# Mutating a minibinder against a probable zinc-binding protein

The target is a probable zinc-binding domain-containing protein from Gammaproteobacteria, and the sequence here may be just one domain of it.

Target sequence: MPKRKTIDRPYVKHPRYGDKPVPSGEKISSEDLKRAHWRYNGLKIFPETAIRADVTKQNYAIYPREVYVDIEEHCRNCGRPFIFFAREQKYWFEVLGFWVDAHCTKCVECRKKEHEIKWMQMRYQALVALEKRSITESKELKAIAMELYQLGYIRDARKFSSNLK

The starting binder has 77 residues: MTEKERAEVLEVRLLVYHLAFRAMYEGKPDKEEVEEAKRKVINLLSTIKNPEAKEQLIKFYKRLERLQEQLEEWEKE

This is the structural model for those sequences.
């Protein structure tokens, strides 16, 4: 019998940020939190988690996110509750350069699965676009094409034959 | 943009996306992998002439710099 885990953790565990809101220790006024960003309107947030943003690193049209705060969500794919962490928002908007209007709609586990498929699809396209492929690249192309076929993202079995271009 | 230029830009985009994803969800990529990616972008900027391709490559380079800074901050934790 597999080891049974209790279902006492309400949120999907994030491998870097954990499974619950943790106070940040930063002093963010309630006025600053109220003005932080329009995206937070109507969402369940955890004010004690708030951290100050560096808006000079953000991409925005009119309104930056001046404060990040943990947001409770439900995954649109699996339905499980998760947190869009303030520190995850900082990474999205200050390191990856996503537009600050973006919102996280899927838990980390569903996002990981989606990323693996997207990575394979993008890699497939890049390998197909090569005029000449090395032996290693050809092996990789065939392996990715087979995986995408098995997952239903490629419906034409000819795409993993030795004649793929 | 030529087919070769398009493929080279796409390869960089894939690399940047993959490194950023690994940093977020699976732990840190090797710092040498980030440095290798930065060198690849610099080399491409020296040969690619298409202005849109150059603009994309410059954006990828800035993301790699920010990723490197983030990795260094995480090491201090």
């Amino acid at each position: 019998m597999p080891k049974r885990k209790t279902i006492d953790r309400p949120y999907v565990k994030h491998p870097r940020y954990g499974d619950k809101p943790v106070p940040s220790g930063e002093k963010i006024s309630s006025e600053d939190l109220k003005r932080a960003h329009w995206r937070y309107n109507g969402l369940k947030i955890f004010p004690e988690t708030a951290i100050r943003a560096d808006v000079t690193k953000q991409n925005y049209a009119i309104y930056p996110r001046e404060v990040y705060v943990d947001i409770e969500e439900h995954c649109r794919n699996c339905g499980r509750p998760f947190i869009f962490f303030a520190r995850e928002q900082k990474y999205w908007f200050e390191v990856l350069g996503f537009w600050v209007d973006a919102h996280c709609t899927k838990c980390v586990e569903c996002r990981k699965k989606e990323h693996e498929i997207k990575w394979m699809q993008m890699r497939y396209q890049a390998l197909v676009a090569l005029e000449k492929r090395s032996i290693t690249e050809s092996k990789e192309l065939k392996a990715i094409a087979m995986e995408l076929y098995q997952l239903g993202y490629i419906r034409d079995a000819r795409k993993f034959s030795s004649n793929l271009k | 943009m030529t087919e070769k230029e398009r493929a080279e830009v796409l390869e960089v985009r894939l690399l940047v996306y993959h490194l950023a994803f690994r940093a977020m969800y699976e732990g840190k990529p090797d710092k040498e992998e980030v440095e290798e990616a930065k060198r690849k972008v610099i080399n491409l900027l020296s040969t690619i002439k298409n202005p849109e391709a150059k603009e994309q490559l410059i954006k990828f380079y800035k993301r790699l710099e920010r990723l490197q800074e983030q990795l260094e901050e995480w090491e201090k934790e």

The target's site combines loop residues H14 to Y17 and F98 with helical residues that include E88, Y91, V95, L96 and a stretch from V108 to A126. The binder faces it with helices 1 and 3.

All structures and effects here come from comparing computed models, and none has been measured. Each variant is built on the baseline, the best design so far, and judged against it. Mutations are always in the binder.

## L to V at position 14, Y to Q at position 25, E to W at position 77

What happens to predicted binding if we go with these mutations?

Result: It gets weaker. V14 keeps leucine's contacts with target W119, M122 and R123. Binder Y25 lies against target H14, V108 and R111 and hydrogen-bonds to R111, whereas Q25 only grazes the target. W77 trades a salt bridge to target R87 for packing against R16, Y17 and R87. The lost polar bonds may matter, but no mutation is isolated.

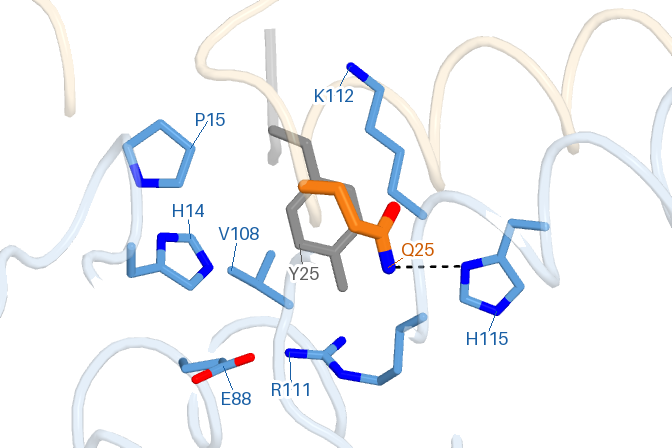
Y to Q at position 25 near target H14, V108 and R111, with the old side chain gray, the new one orange and target residues blue. In every panel, a dashed line is a polar contact in that particular model; a bond that most other predictions lack is treated as absent in the text.

## Q to I at position 70

Does this variant gain or lose predicted affinity?

Result: Neither; it is about the same, and the baseline stays. On helix 3, isoleucine rests against target Y91 and V95 just as glutamine does, so the amide seems dispensable. Elsewhere, binder L14 loses touch with target W119 and R123, and binder Y25 gains a hydrogen bond to target W92.

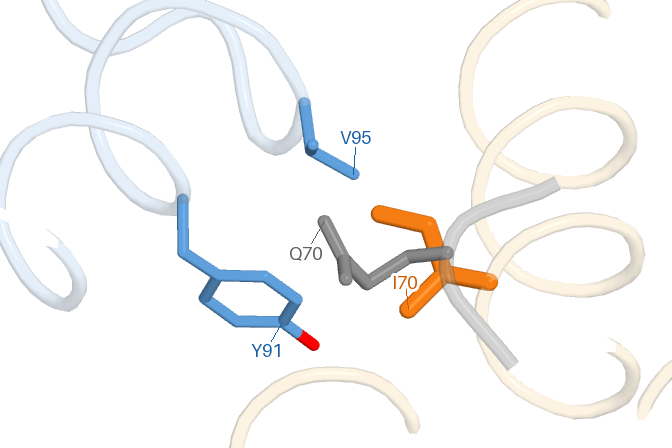
Q to I at position 70, beside target Y91 and V95.

## L to N at position 14

How is modelled binding affected by this mutation?

Result: Positively, by a large margin, and N14 enters the baseline. Leucine on helix 1 touches target W119, M122 and R123, while asparagine touches only M122. Binder M24 now reaches target R16, and binder Y25 gains contacts with target E88 and W92. A small polar residue may let the helix settle better, but the previous variant shows similar shifts with no benefit, so contacts do not fully explain the gain.

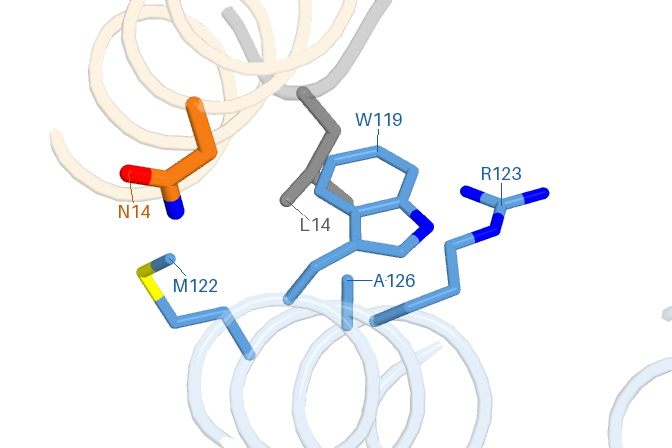
L to N at position 14, with target W119, M122 and R123.

## M to S at position 24, Y to R at position 25, P to L at position 29

What do these mutations do to predicted binding?

Result: It gets much weaker. Binder M24 fits among target H14, R16, Y17 and Y91, but little serine retains only Y91. R25 gives up tyrosine's hydrogen bonds to target E88, W92 and R111 and lies by P15 and K112, where its positive charge may be unwelcome. Loop position 29 has no lasting contact either way. Underfilling the space at 24 is a plausible contributor.

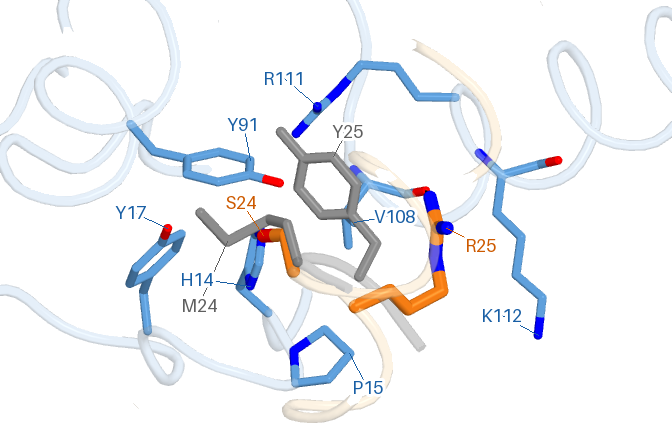
M to S at position 24 and Y to R at position 25, with target H14, Y91 and K112.

## F to A at position 21, Y to V at position 25, R to K at position 63

Is this variant expected to gain or lose affinity?

Result: It loses a great deal. The ring of binder F21 spans target R111, K112 and H115, while alanine reaches only H115. V25 packs against target V108, R111 and K112 but cannot make tyrosine's hydrogen bonds. K63 loses arginine's bond to the target L96 backbone and hardly touches that residue. Each mutation thins the interface, so the cost may be shared.

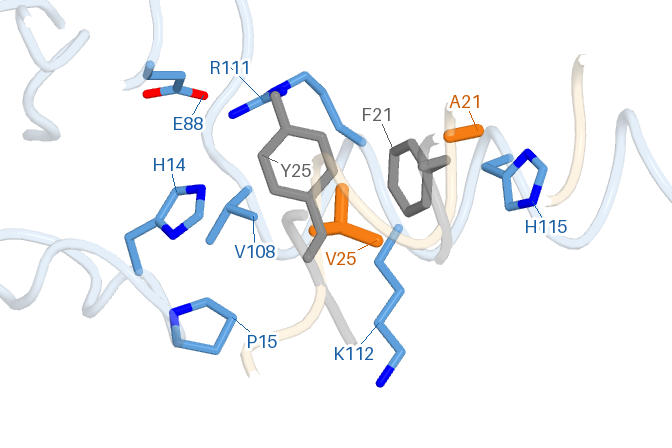
F to A at position 21 and Y to V at position 25, with target R111, K112 and H115.

## Y to E at position 17

How does this mutation affect predicted binding?

Result: It doesn't, really, and the baseline keeps tyrosine. Binder Y17 leans on target F98, whereas glutamate forms a salt bridge with target K118. The charge pair apparently makes up for the lost aromatic contact.

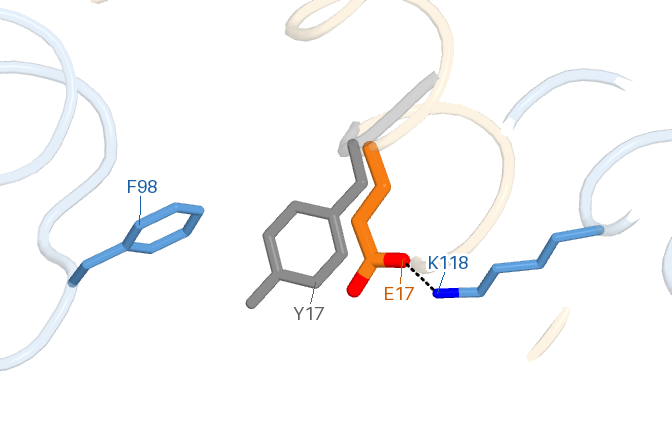
Y to E at position 17, with target F98 and K118.

## N to V at position 14, F to E at position 21, R to V at position 66

What happens to modelled binding if we make these mutations?

Result: It weakens sharply. V14 adds target R123 to its M122 contact but displaces the favorable asparagine. E21 keeps only target H115, forming no salt bridge with R111 or K112 despite their opposite charge. V66 still touches target V95 but lacks arginine's hydrogen bonds to the backbone of K57 and E94. Any of these could contribute.

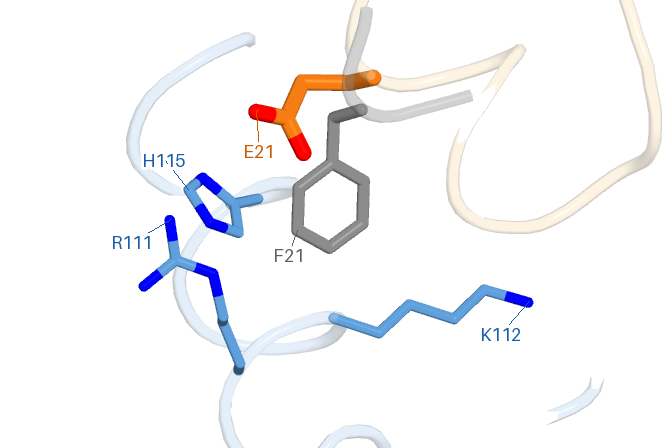
F to E at position 21, with target R111, K112 and H115.

## L to Y at position 15, Y to D at position 17, Y to S at position 25

Does predicted affinity rise or fall in this variant?

Result: It falls. Position 15 only brushes target W119 with either residue. D17 leaves target F98 and, being shorter than glutamate, makes no bridge to K118. S25 loses tyrosine's packing and hydrogen bonds. Binder M24 also slips off target H14, R16 and Y17, which may be part of the cost.

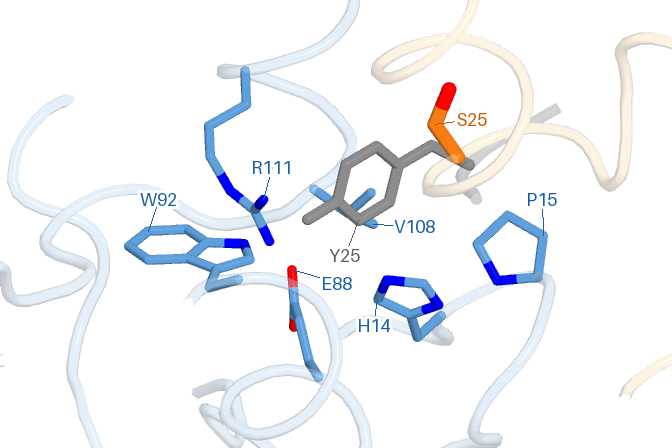
Y to S at position 25, with target E88, W92 and R111.

## M to L at position 24, Y to T at position 25, Q to E at position 68

How is computed binding affected by these mutations?

Result: Positively, and all three join the baseline. L24 keeps methionine's contacts with target H14, Y17 and Y91 and exchanges R16 for E88. T25 just skims target P15 and V108, and position 68 has no stable contact before or after. Tyrosine's hydrogen bonds are therefore not essential in this combination. Branched, hydrophobic leucine may fit its niche better, though it is not tested alone.

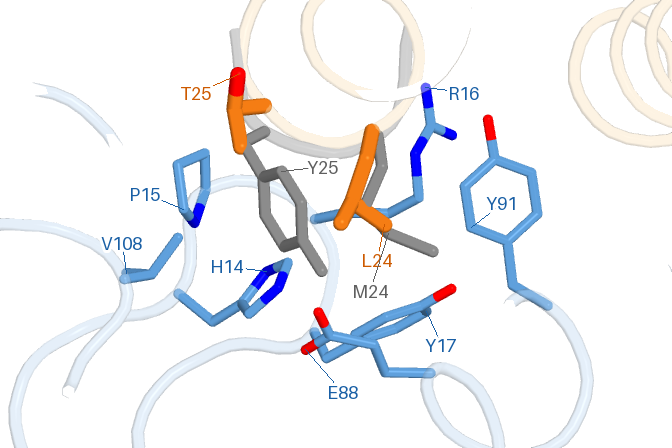
M to L at position 24 and Y to T at position 25, with target H14, Y17, E88 and Y91.

## L to A at position 67

What happens to predicted binding with this mutation?

Result: It gets far weaker. Binder L67 on helix 3 presses against target Y91. With alanine, the model finds no reliable placement for the binder, so new contacts cannot be read. This single change suggests that the target's ring needs a substantial hydrophobic partner here.

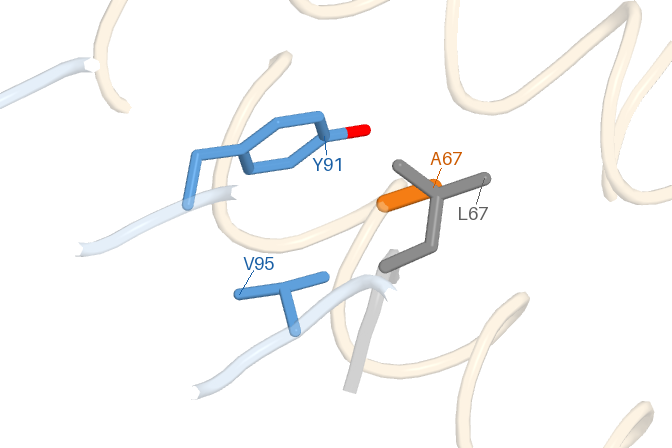
L to A at position 67, beside target Y91 and V95.

## V to I at position 34

Does this variant gain or lose modelled affinity?

Result: Neither; affinity is roughly conserved, and valine stays. Position 34 is on helix 2, where neither residue holds a contact with the target, so an extra methyl group has little to act on.

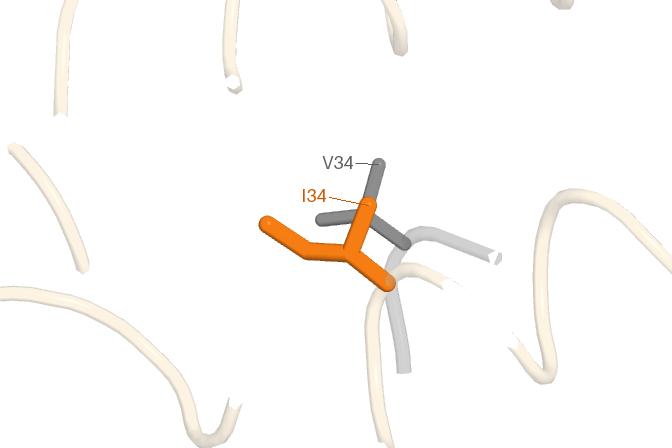
V to I at position 34, with no target residue close enough to draw.

## L to R at position 15, A to P at position 20, R to Y at position 63

How is predicted binding affected by this combination?

Result: Very negatively, and the binder's placement becomes uncertain. In the baseline, L15 grazes target W119, A20 touches target L96 and hydrogen-bonds through its backbone to Y91, and R63 contacts target L96 and G97. Proline may distort helix 1 where it meets the target, though the other mutations cannot be cleared.

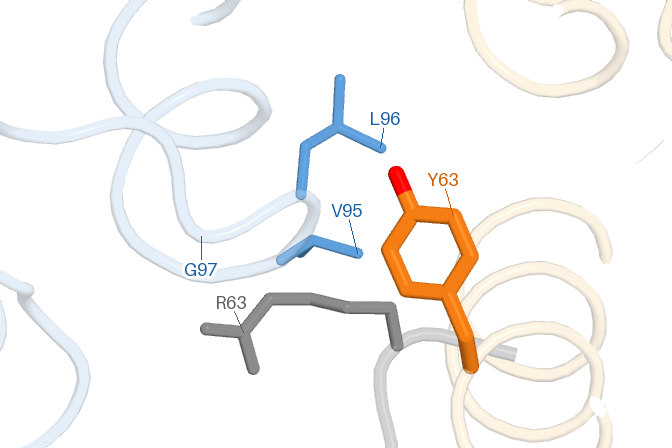
R to Y at position 63, with target V95, L96 and G97.

## E to M at position 11, Y to F at position 17, L to R at position 24

What happens to computed binding if we go with this set?

Result: It drops steeply, with no dependable model of the complex. Methionine cannot keep binder E11's salt bridge to target R123, while F17 retains the kind of ring that meets target F98. R24 puts a long, charged side chain where leucine sits among target H14, Y17, E88 and Y91. That mismatch is a likely, though unproven, cause.

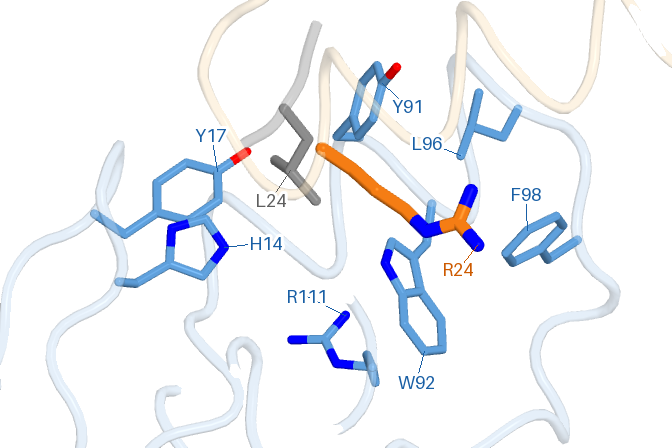
L to R at position 24, with target H14, Y17 and Y91.

## E to G at position 26, K to D at position 28, R to V at position 63

Is affinity predicted to rise or fall in this variant?

Result: It rises, and all three mutations are carried forward. In the binder's loop, glycine removes E26's salt bridge to target K112, but also its proximity to like-charged E116. K28 has no regular partner, whereas D28 forms a salt bridge with target R16. V63 still packs against target L96 without arginine's backbone hydrogen bond. Better charge matching may explain the gain, but the credit cannot be divided.

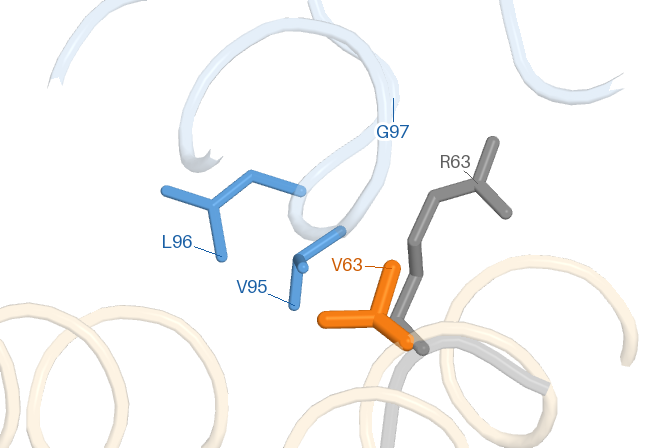
R to V at position 63, with target V95, L96 and G97.

## E to R at position 55

How is modelled binding affected by this charge reversal?

Result: Hardly at all, and the baseline stands. Neither residue at this helix 3 position engages the target, which probably explains why the charge matters so little.

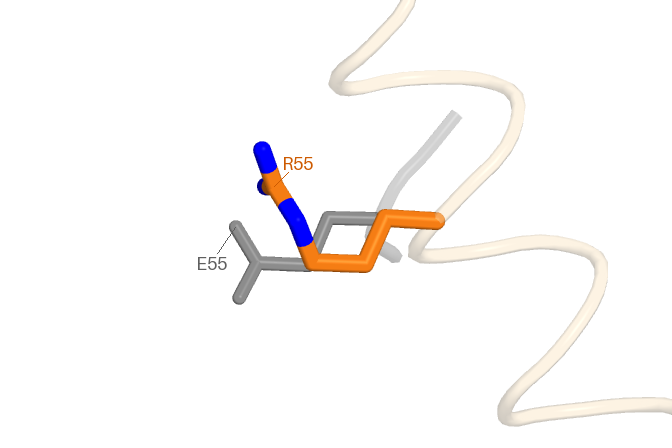
E to R at position 55, with no target residue near enough to show.

## E to Q at position 8, P to E at position 51, Q to L at position 56

What happens to predicted binding with these mutations?

Result: Nothing really; it is roughly unchanged, and none is kept. Position 8 on helix 1 and positions 51 and 56 on helix 3 make no lasting target contact before or after, so the interface seems indifferent to them.

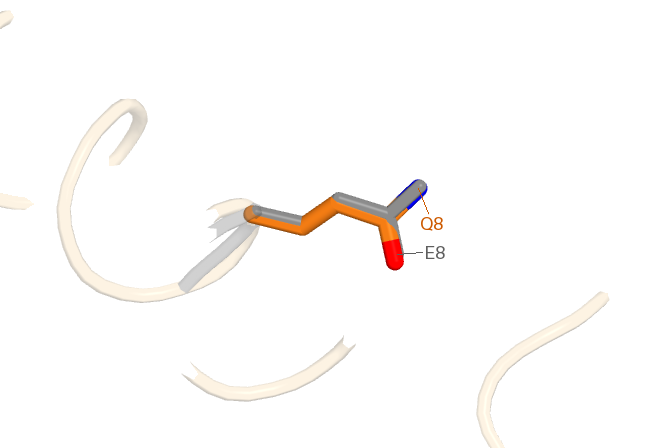
E to Q at position 8, with no target residue close enough to draw.

## The best design

The best design combines N14, L24, T25, G26, D28, V63 and E68. It is predicted to bind far better than the start, with a confidently modelled interface.

Final sequence: MTEKERAEVLEVRNLVYHLAFRALTGGDPDKEEVEEAKRKVINLLSTIKNPEAKEQLIKFYKVLERLEEQLEEWEKE

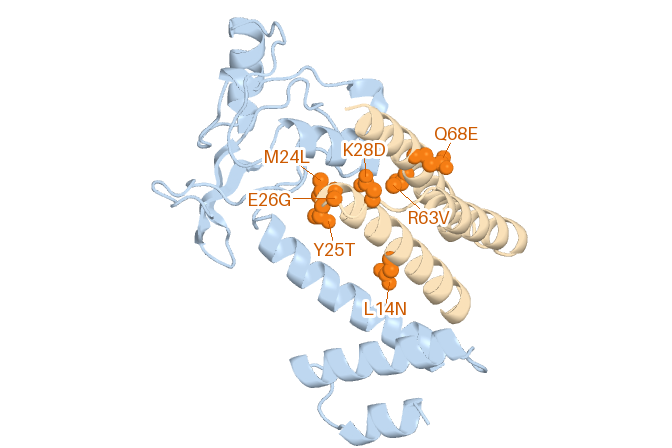
The whole final complex, with the target pale blue, the binder pale orange and side chains that differ from the start as orange spheres.

## What this target wants from a binder

The predictions favor a binder that surrounds target Y91, using A20 and L24 from helix 1 and L67, Q70 and W74 from helix 3. Hydrophobic bulk at binder position 67 has direct support, as does asparagine over leucine at position 14, beside target M122.

Evidence from combined mutations is less certain. It favors leucine at binder position 24, an aromatic ring at 21 across target R111, K112 and H115, and arginine at 66 to reach the backbone of target K57 and E94. It also favors an acidic residue at 28 facing target R16, in company with glycine at 26 and valine at 63 against target L96. Binder position 17 accepts tyrosine or glutamate, and 70 accepts glutamine or isoleucine. Position 25 can be threonine, at least alongside L24 and E68.

The models argue against alanine at binder position 67 and, more tentatively, against proline at 20, serine or arginine at 24, and losing the ring at 21. Mutations confined to positions away from the target bring no predicted gain.